Shaping a minibinder for a GntR-type protein

A phenylalanine on one of the target's helices sits amid the binding site, with charged residues to one side and a hydrophobic patch and a β-strand to the other. The target is an HTH gntR-type domain-containing protein, and its sequence here may represent just one domain: MMNWAIDTKERLYQKLADEIFFRVLHGEFPPGSKLPSRTVLIKEANTSQDTLRKALVQLTVQKVLFKTRQGVYVTSDEQVLKKVRQQYIERTISKCQSALKKVNCEANIQIENEFE

The starting minibinder has 76 residues: QNFRFRVNMSPKSLKKLAREMGDVTEDDIERALRESGGDVDAARRLLADTFFGDSLLVYIIFEGYLELERERRRRQ

The predicted pose of the binder on its target:
Amino acid sequence: MMNWAIDTKERLYQKLADEIFFRVLHGEFPPGSKLPSRTVLIKEANTSQDTLRKALVQLTVQKVLFKTRQGVYVTSDEQVLKKVRQQYIERTISKCQSALKKVNCEANIQIENEFE
Amino acid sequence: QNFRFRVNMSPKSLKKLAREMGDVTEDDIERALRESGGDVDAARRLLADTFFGDSLLVYIIFEGYLELERERRRRQ
Repeated sequence: MMNWAIDTKERLYQKLADEIFFRVLHGEFPPGSKLPSRTVLIKEANTSQDTLRKALVQLTVQKVLFKTRQGVYVTSDEQVLKKVRQQYIERTISKCQSALKKVNCEANIQIENEFE
Repeated sequence: QNFRFRVNMSPKSLKKLAREMGDVTEDDIERALRESGGDVDAARRLLADTFFGDSLLVYIIFEGYLELERERRRRQ
């Protein structure tokens, strides 16, 4: 019972936050740009208002996003983006290694930085 | 598209990782490559869109698969 609520809810908004950030890194949401409206994001991600709200709060706390009168914007702060990118990569690799450890497997997973 | 990974794991470990962390299968990867005309970068993006919320994980699994395919071709 407890696993249902924690696993499902935390994974959904965390996954959405990660996906939005992934799109920031890939340039679909460039630094300094305005995010699509909440209505558009809910439709495109096939998610709920509550899940999106939590995802946007997380990204705002991380300073990836900031709110203005005109909408929600992606930061232009390269140091913030670099820090959050590193955290995102490390968290994902750690999840992979933890999953492999549960089944007595190991892997060497390393990020290669091919851009300057 | 700047997420290049070096992934060294056995075929057994890769299958277990895919099962534990997501639903990406060999069939999904082959389908994405086929639909992308063999364009690896396009296939990677198609997979990331299909498995929304796990895009970086998909990149890791896909790179593991590509490395195993390269090894298999070298043996033939």

All structures and outcomes here are computed predictions, plausible but untested by experiment.

At the outset, the binder's first strand pairs with the target's backbone from N108 to E112. Binder F3, S55 and Y59 gather around that phenylalanine, target F22, while binder L56 and the first helix lie along the target's helical stretch from Y88 to V103. Each design is compared with the parent sequence, meaning the best one so far.

F52→P, in the loop before the binder's fourth helix, is predicted to improve binding. Phenylalanine rests against target L16, E19 and A45, whereas proline only grazes E19. Farther away, binder Q1 gains a backbone hydrogen bond to target L25. Proline may stiffen the loop enough to outweigh the lost packing, and this design becomes the parent sequence.

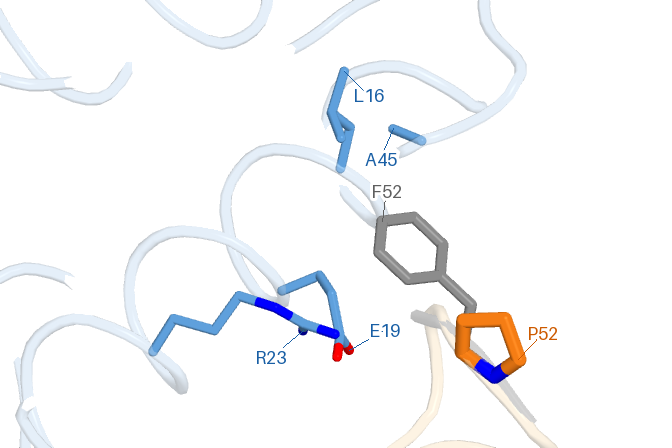
F52→P beside target L16, E19, R23 and A45, with the old side chain in gray, the new one in orange and target residues in blue. Dashes in these pictures mark polar contacts in a single prediction; the description keeps to bonds found in a majority of the models.

V7→I, in the binder's strand, is predicted to impair binding and is set aside. Valine sits against target I109, but the larger isoleucine only skims N108 and I109, and binder F3 loses contact with target H26 and I111. The extra carbon may disturb the fit of the paired strands.

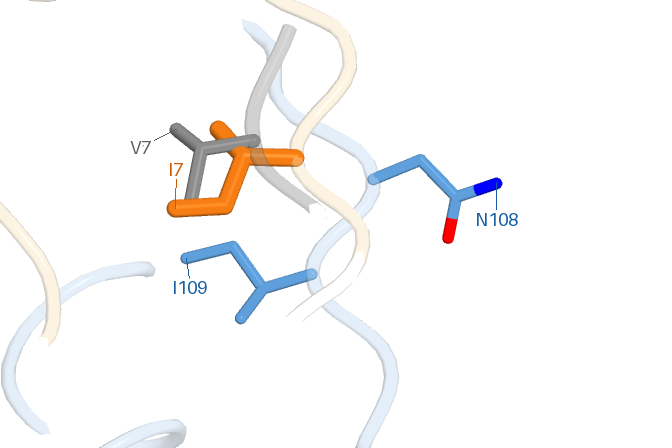
V7→I opposite target N108 and I109.

With F3→W, in the binder's opening loop, predicted binding weakens, so phenylalanine stays. Tryptophan keeps contact with target L25, H26, R85 and I111 but gives up F22, Y88 and I89. The double ring probably cannot settle as deeply between these helices.

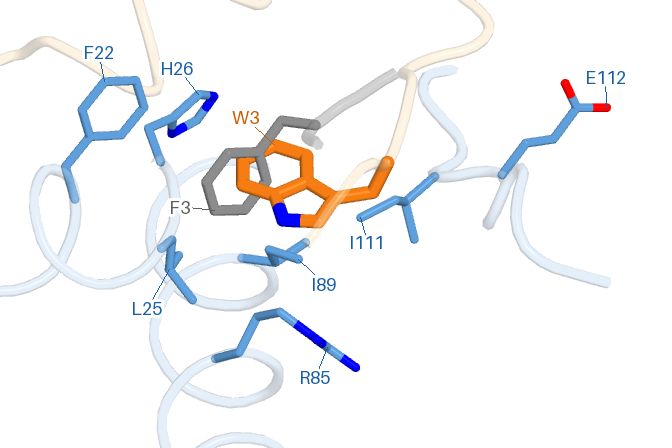
F3→W among target F22, L25, H26, R85, I89 and I111.

The substitution L56→N, in the binder's fourth helix, is expected to impair binding and is dropped. Leucine nestles against target Y88, I89 and T92, while asparagine meets K95 instead. A polar amide is likely a poor partner for this largely nonpolar patch.

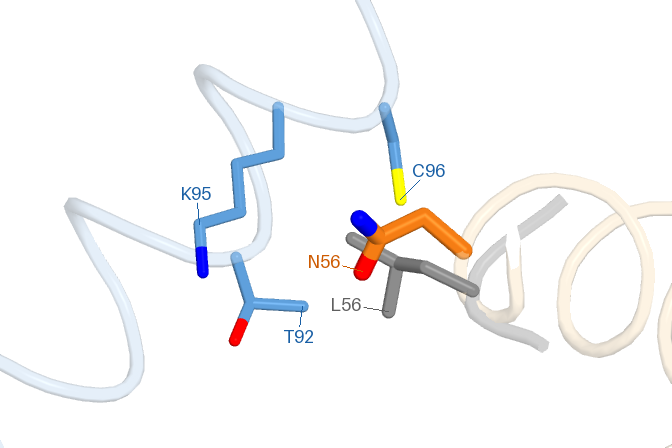
L56→N near target T92, K95 and C96, with the old binder laid onto the new pose.

One residue earlier, S55→G is predicted to improve binding. Serine's hydrogen bond to target E19 disappears, and glycine only brushes F22 and Y88. However, binder A48 now reaches target F22, and binder R45 reaches target H26. Removing the side chain may let the third helix settle closer. Glycine joins P52 in the parent sequence.

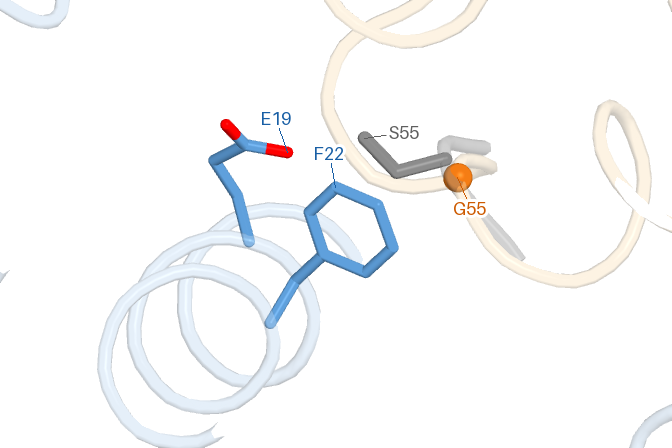
S55→G next to target E19 and F22.

R6→A, in the binder's strand, leaves predicted binding about the same, and the parent sequence stands. The salt bridge to target E112 goes, but the backbone hydrogen bond to target Q110 survives.

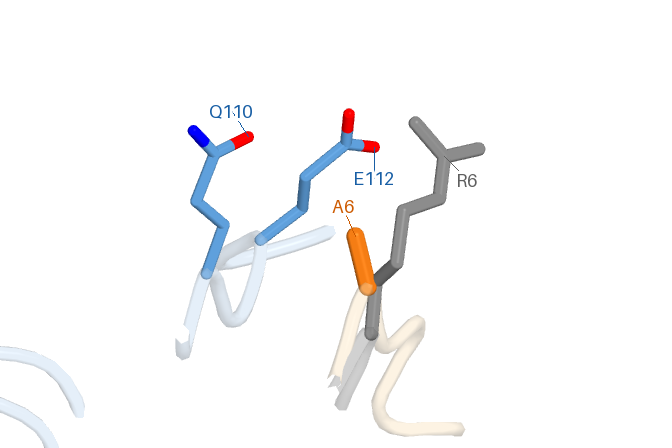
R6→A across from target Q110 and E112.

At the same position, R6→V makes little difference to predicted binding and is not adopted. Valine lies against target E112 in place of the salt bridge and keeps the bond to Q110. Together, the two designs suggest that the backbone matters more here than the side chain.

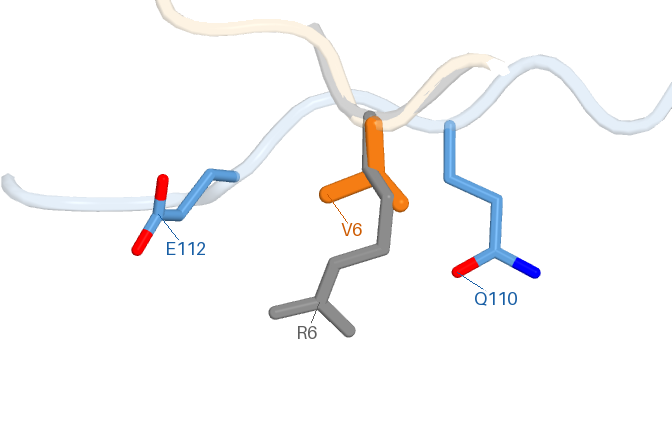
R6→V across from target Q110 and E112.

L17→V, in the binder's first helix, is predicted to impair binding severely, so leucine remains. Valine still touches target C96 and adds L100, so its own contacts do not explain the result. Elsewhere, binder Y59 parts from target H26. A β-branched residue suits a helix less well and might unsettle the fold.

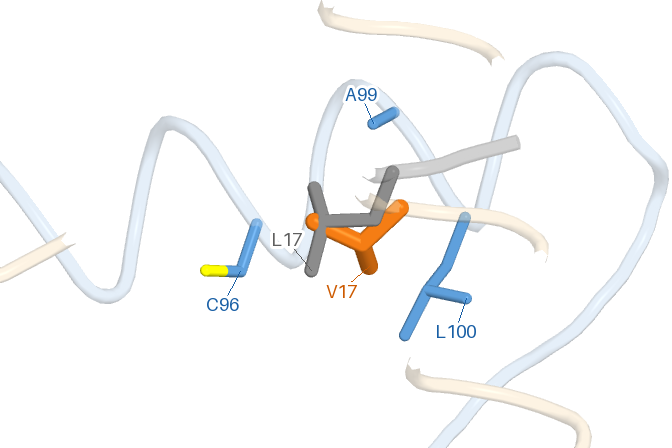
L17→V facing target C96, A99 and L100.

Back in the loop before the fourth helix, P52→Y impairs modelled binding, and proline is retained. Tyrosine keeps the contact with target E19 and adds target A45. Both aromatic residues tried here touch more of the target than proline yet fare worse, which suggests that loop shape counts for more than contact area.

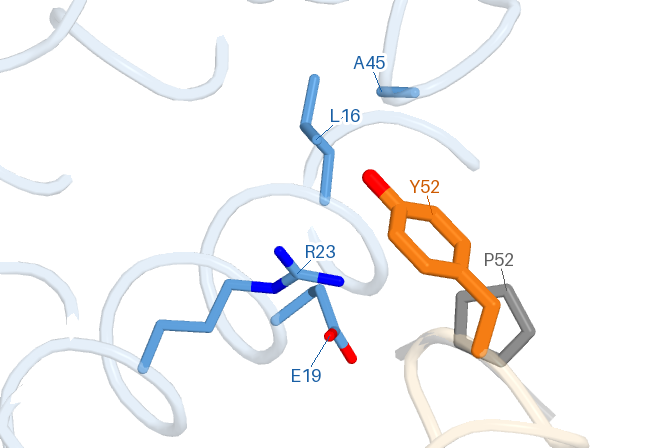
P52→Y beside target L16, E19, R23 and A45.

R4→W, just before the binder's strand, brings a large predicted loss of binding and is discarded. Arginine makes a backbone hydrogen bond to target E112 and leans on E114. With tryptophan, the bond moves to E114 and the ring meets F115, perhaps pulling this end of the strand out of alignment.

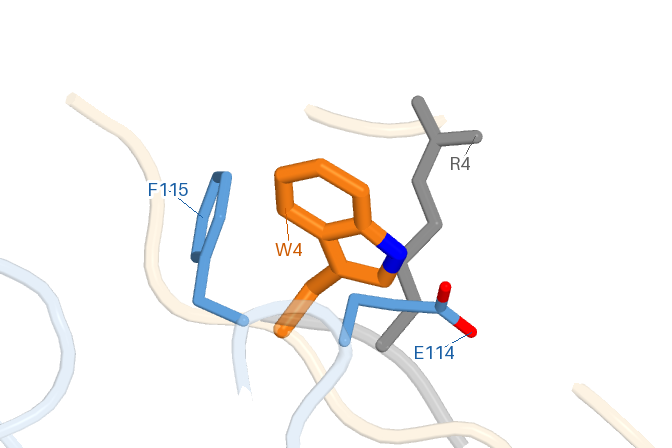
R4→W by target E114 and F115, with the old binder superimposed on the new pose.

In the fourth helix, L56→F is predicted to impair binding greatly and is not kept. Leucine fits among target F22, Y88, I89 and T92. The phenylalanine design cannot be placed reliably on the target, so its contacts are unknown, though the ring may simply be too bulky.

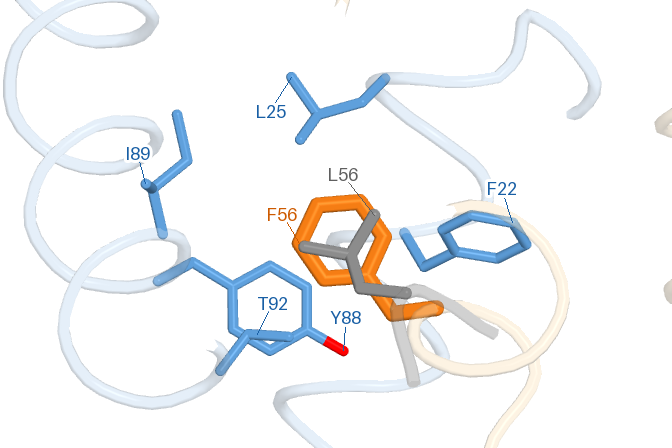
L56→F with target F22, L25, Y88, I89 and T92.

A turn along that helix, Y59→D has no appreciable effect on predicted binding, and the parent sequence is unchanged. Tyrosine touches target F22 and H26 and hydrogen-bonds to the latter, while aspartate scarcely reaches F22. New hydrogen bonds from binder N2 and S13 to the target's backbone may compensate.

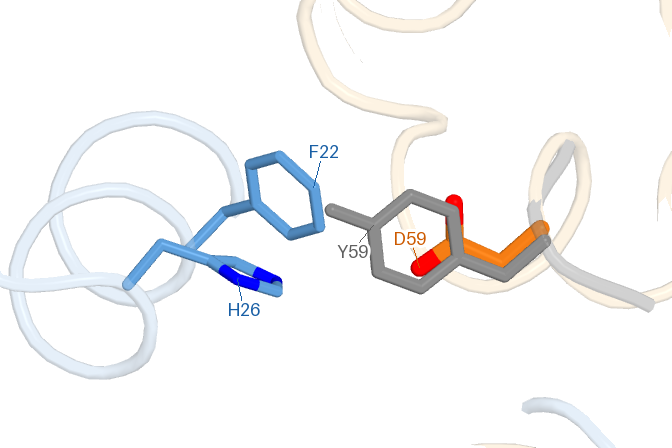
Y59→D near target F22 and H26.

For M9→E, in the loop after the binder's strand, the prediction is much weaker binding, so methionine stays. Glutamate keeps the contact with target A107 and adds a hydrogen bond to the backbone of N108. However, binder I60 loses target C96, and binder R45 loses target F22 and its salt bridge to target E28. Placing a charge here may cost more than the new bond repays.

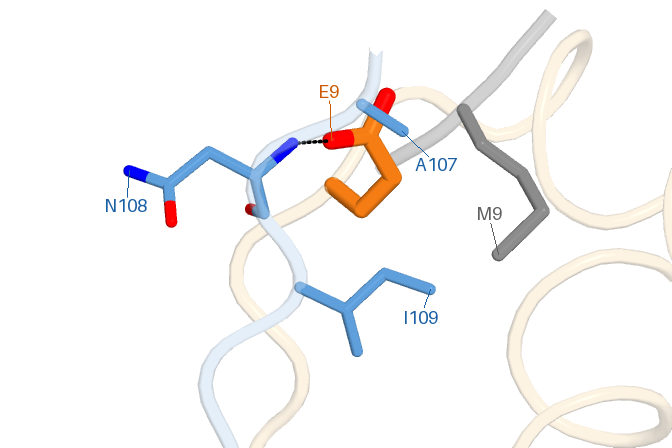
M9→E alongside target A107, N108 and I109, with the old binder laid onto the new pose.

L56→K, in the fourth helix, sharply impairs predicted binding and is rejected. No dependable arrangement of the complex emerges to compare with leucine's packing. With asparagine, phenylalanine and lysine all falling short, the pocket appears to select for both moderate size and nonpolar character.

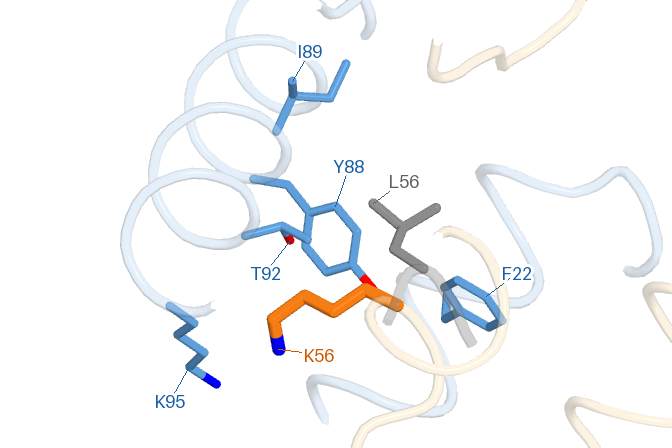
L56→K with target F22, Y88, I89, T92 and K95.

Near the binder's amino terminus, N2→P is predicted to improve binding. Asparagine makes only glancing contact with target H26 and E114. Proline tucks against target L25, H26 and F115, and its backbone accepts a hydrogen bond from R85, while neighboring binder F3 gains target Y88. The ring plausibly adds nonpolar surface and steadies a loose end. It is carried into the parent sequence.

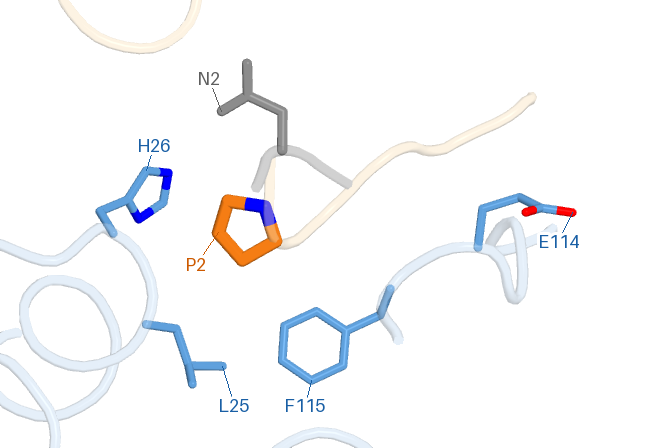
N2→P among target L25, H26, E114 and F115.

S13→D, in the binder's first helix, is expected to impair binding substantially, and serine is kept. Serine touches target L100 and hydrogen-bonds to the backbone of E106. Aspartate meets A107 instead, and the binder shifts, separating its P2 from target L25 and R85 and its F3 from target F22. The larger, charged group probably cannot take the hydroxyl's place.

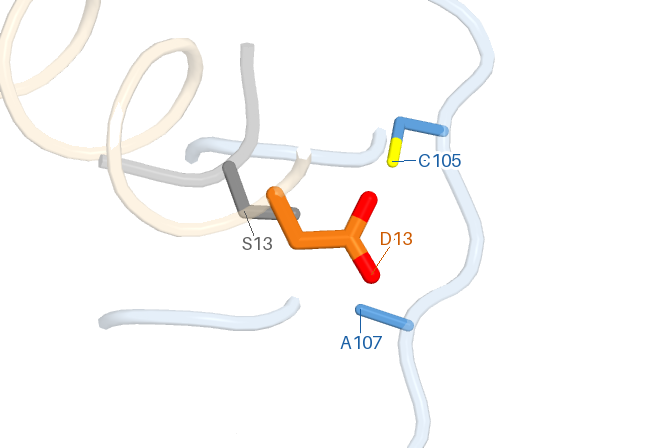
S13→D near target C105 and A107, with the old binder superimposed on the new pose.

The best design overall carries N2→P/F52→P/S55→G and is predicted to bind far better than the start, with a confidently modelled interface. Its sequence is: QPFRFRVNMSPKSLKKLAREMGDVTEDDIERALRESGGDVDAARRLLADTFPGDGLLVYIIFEGYLELERERRRRQ

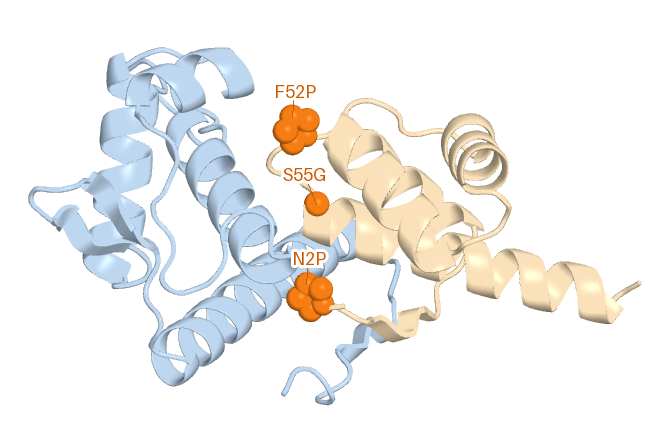
The whole final complex, with the target in pale blue, the binder in pale orange and the side chains changed by N2→P/F52→P/S55→G as orange spheres.

For this target, the predictions favor closely fitted nonpolar side chains around its F22, Y88 and I89: phenylalanine rather than tryptophan at binder position 3, and leucine rather than a polar, charged or aromatic residue at 56. They also favor backbone pairing from binder positions 4, 6 and 8 to target E112, Q110 and N108, with arginine over tryptophan at 4 and valine over isoleucine at 7. Beyond the strand, the binder does best keeping methionine at 9, a small hydroxyl at 13 and leucine at 17, avoiding negative charge at the first two and valine at the third.

Proline is favored at binder positions 2 and 52, and glycine at 55, while positions 6 and 59 tolerate the replacements tried. Added bulk or an extra contact is no guide by itself, since the predictions seem to reward substitutions that let the whole interface sit well.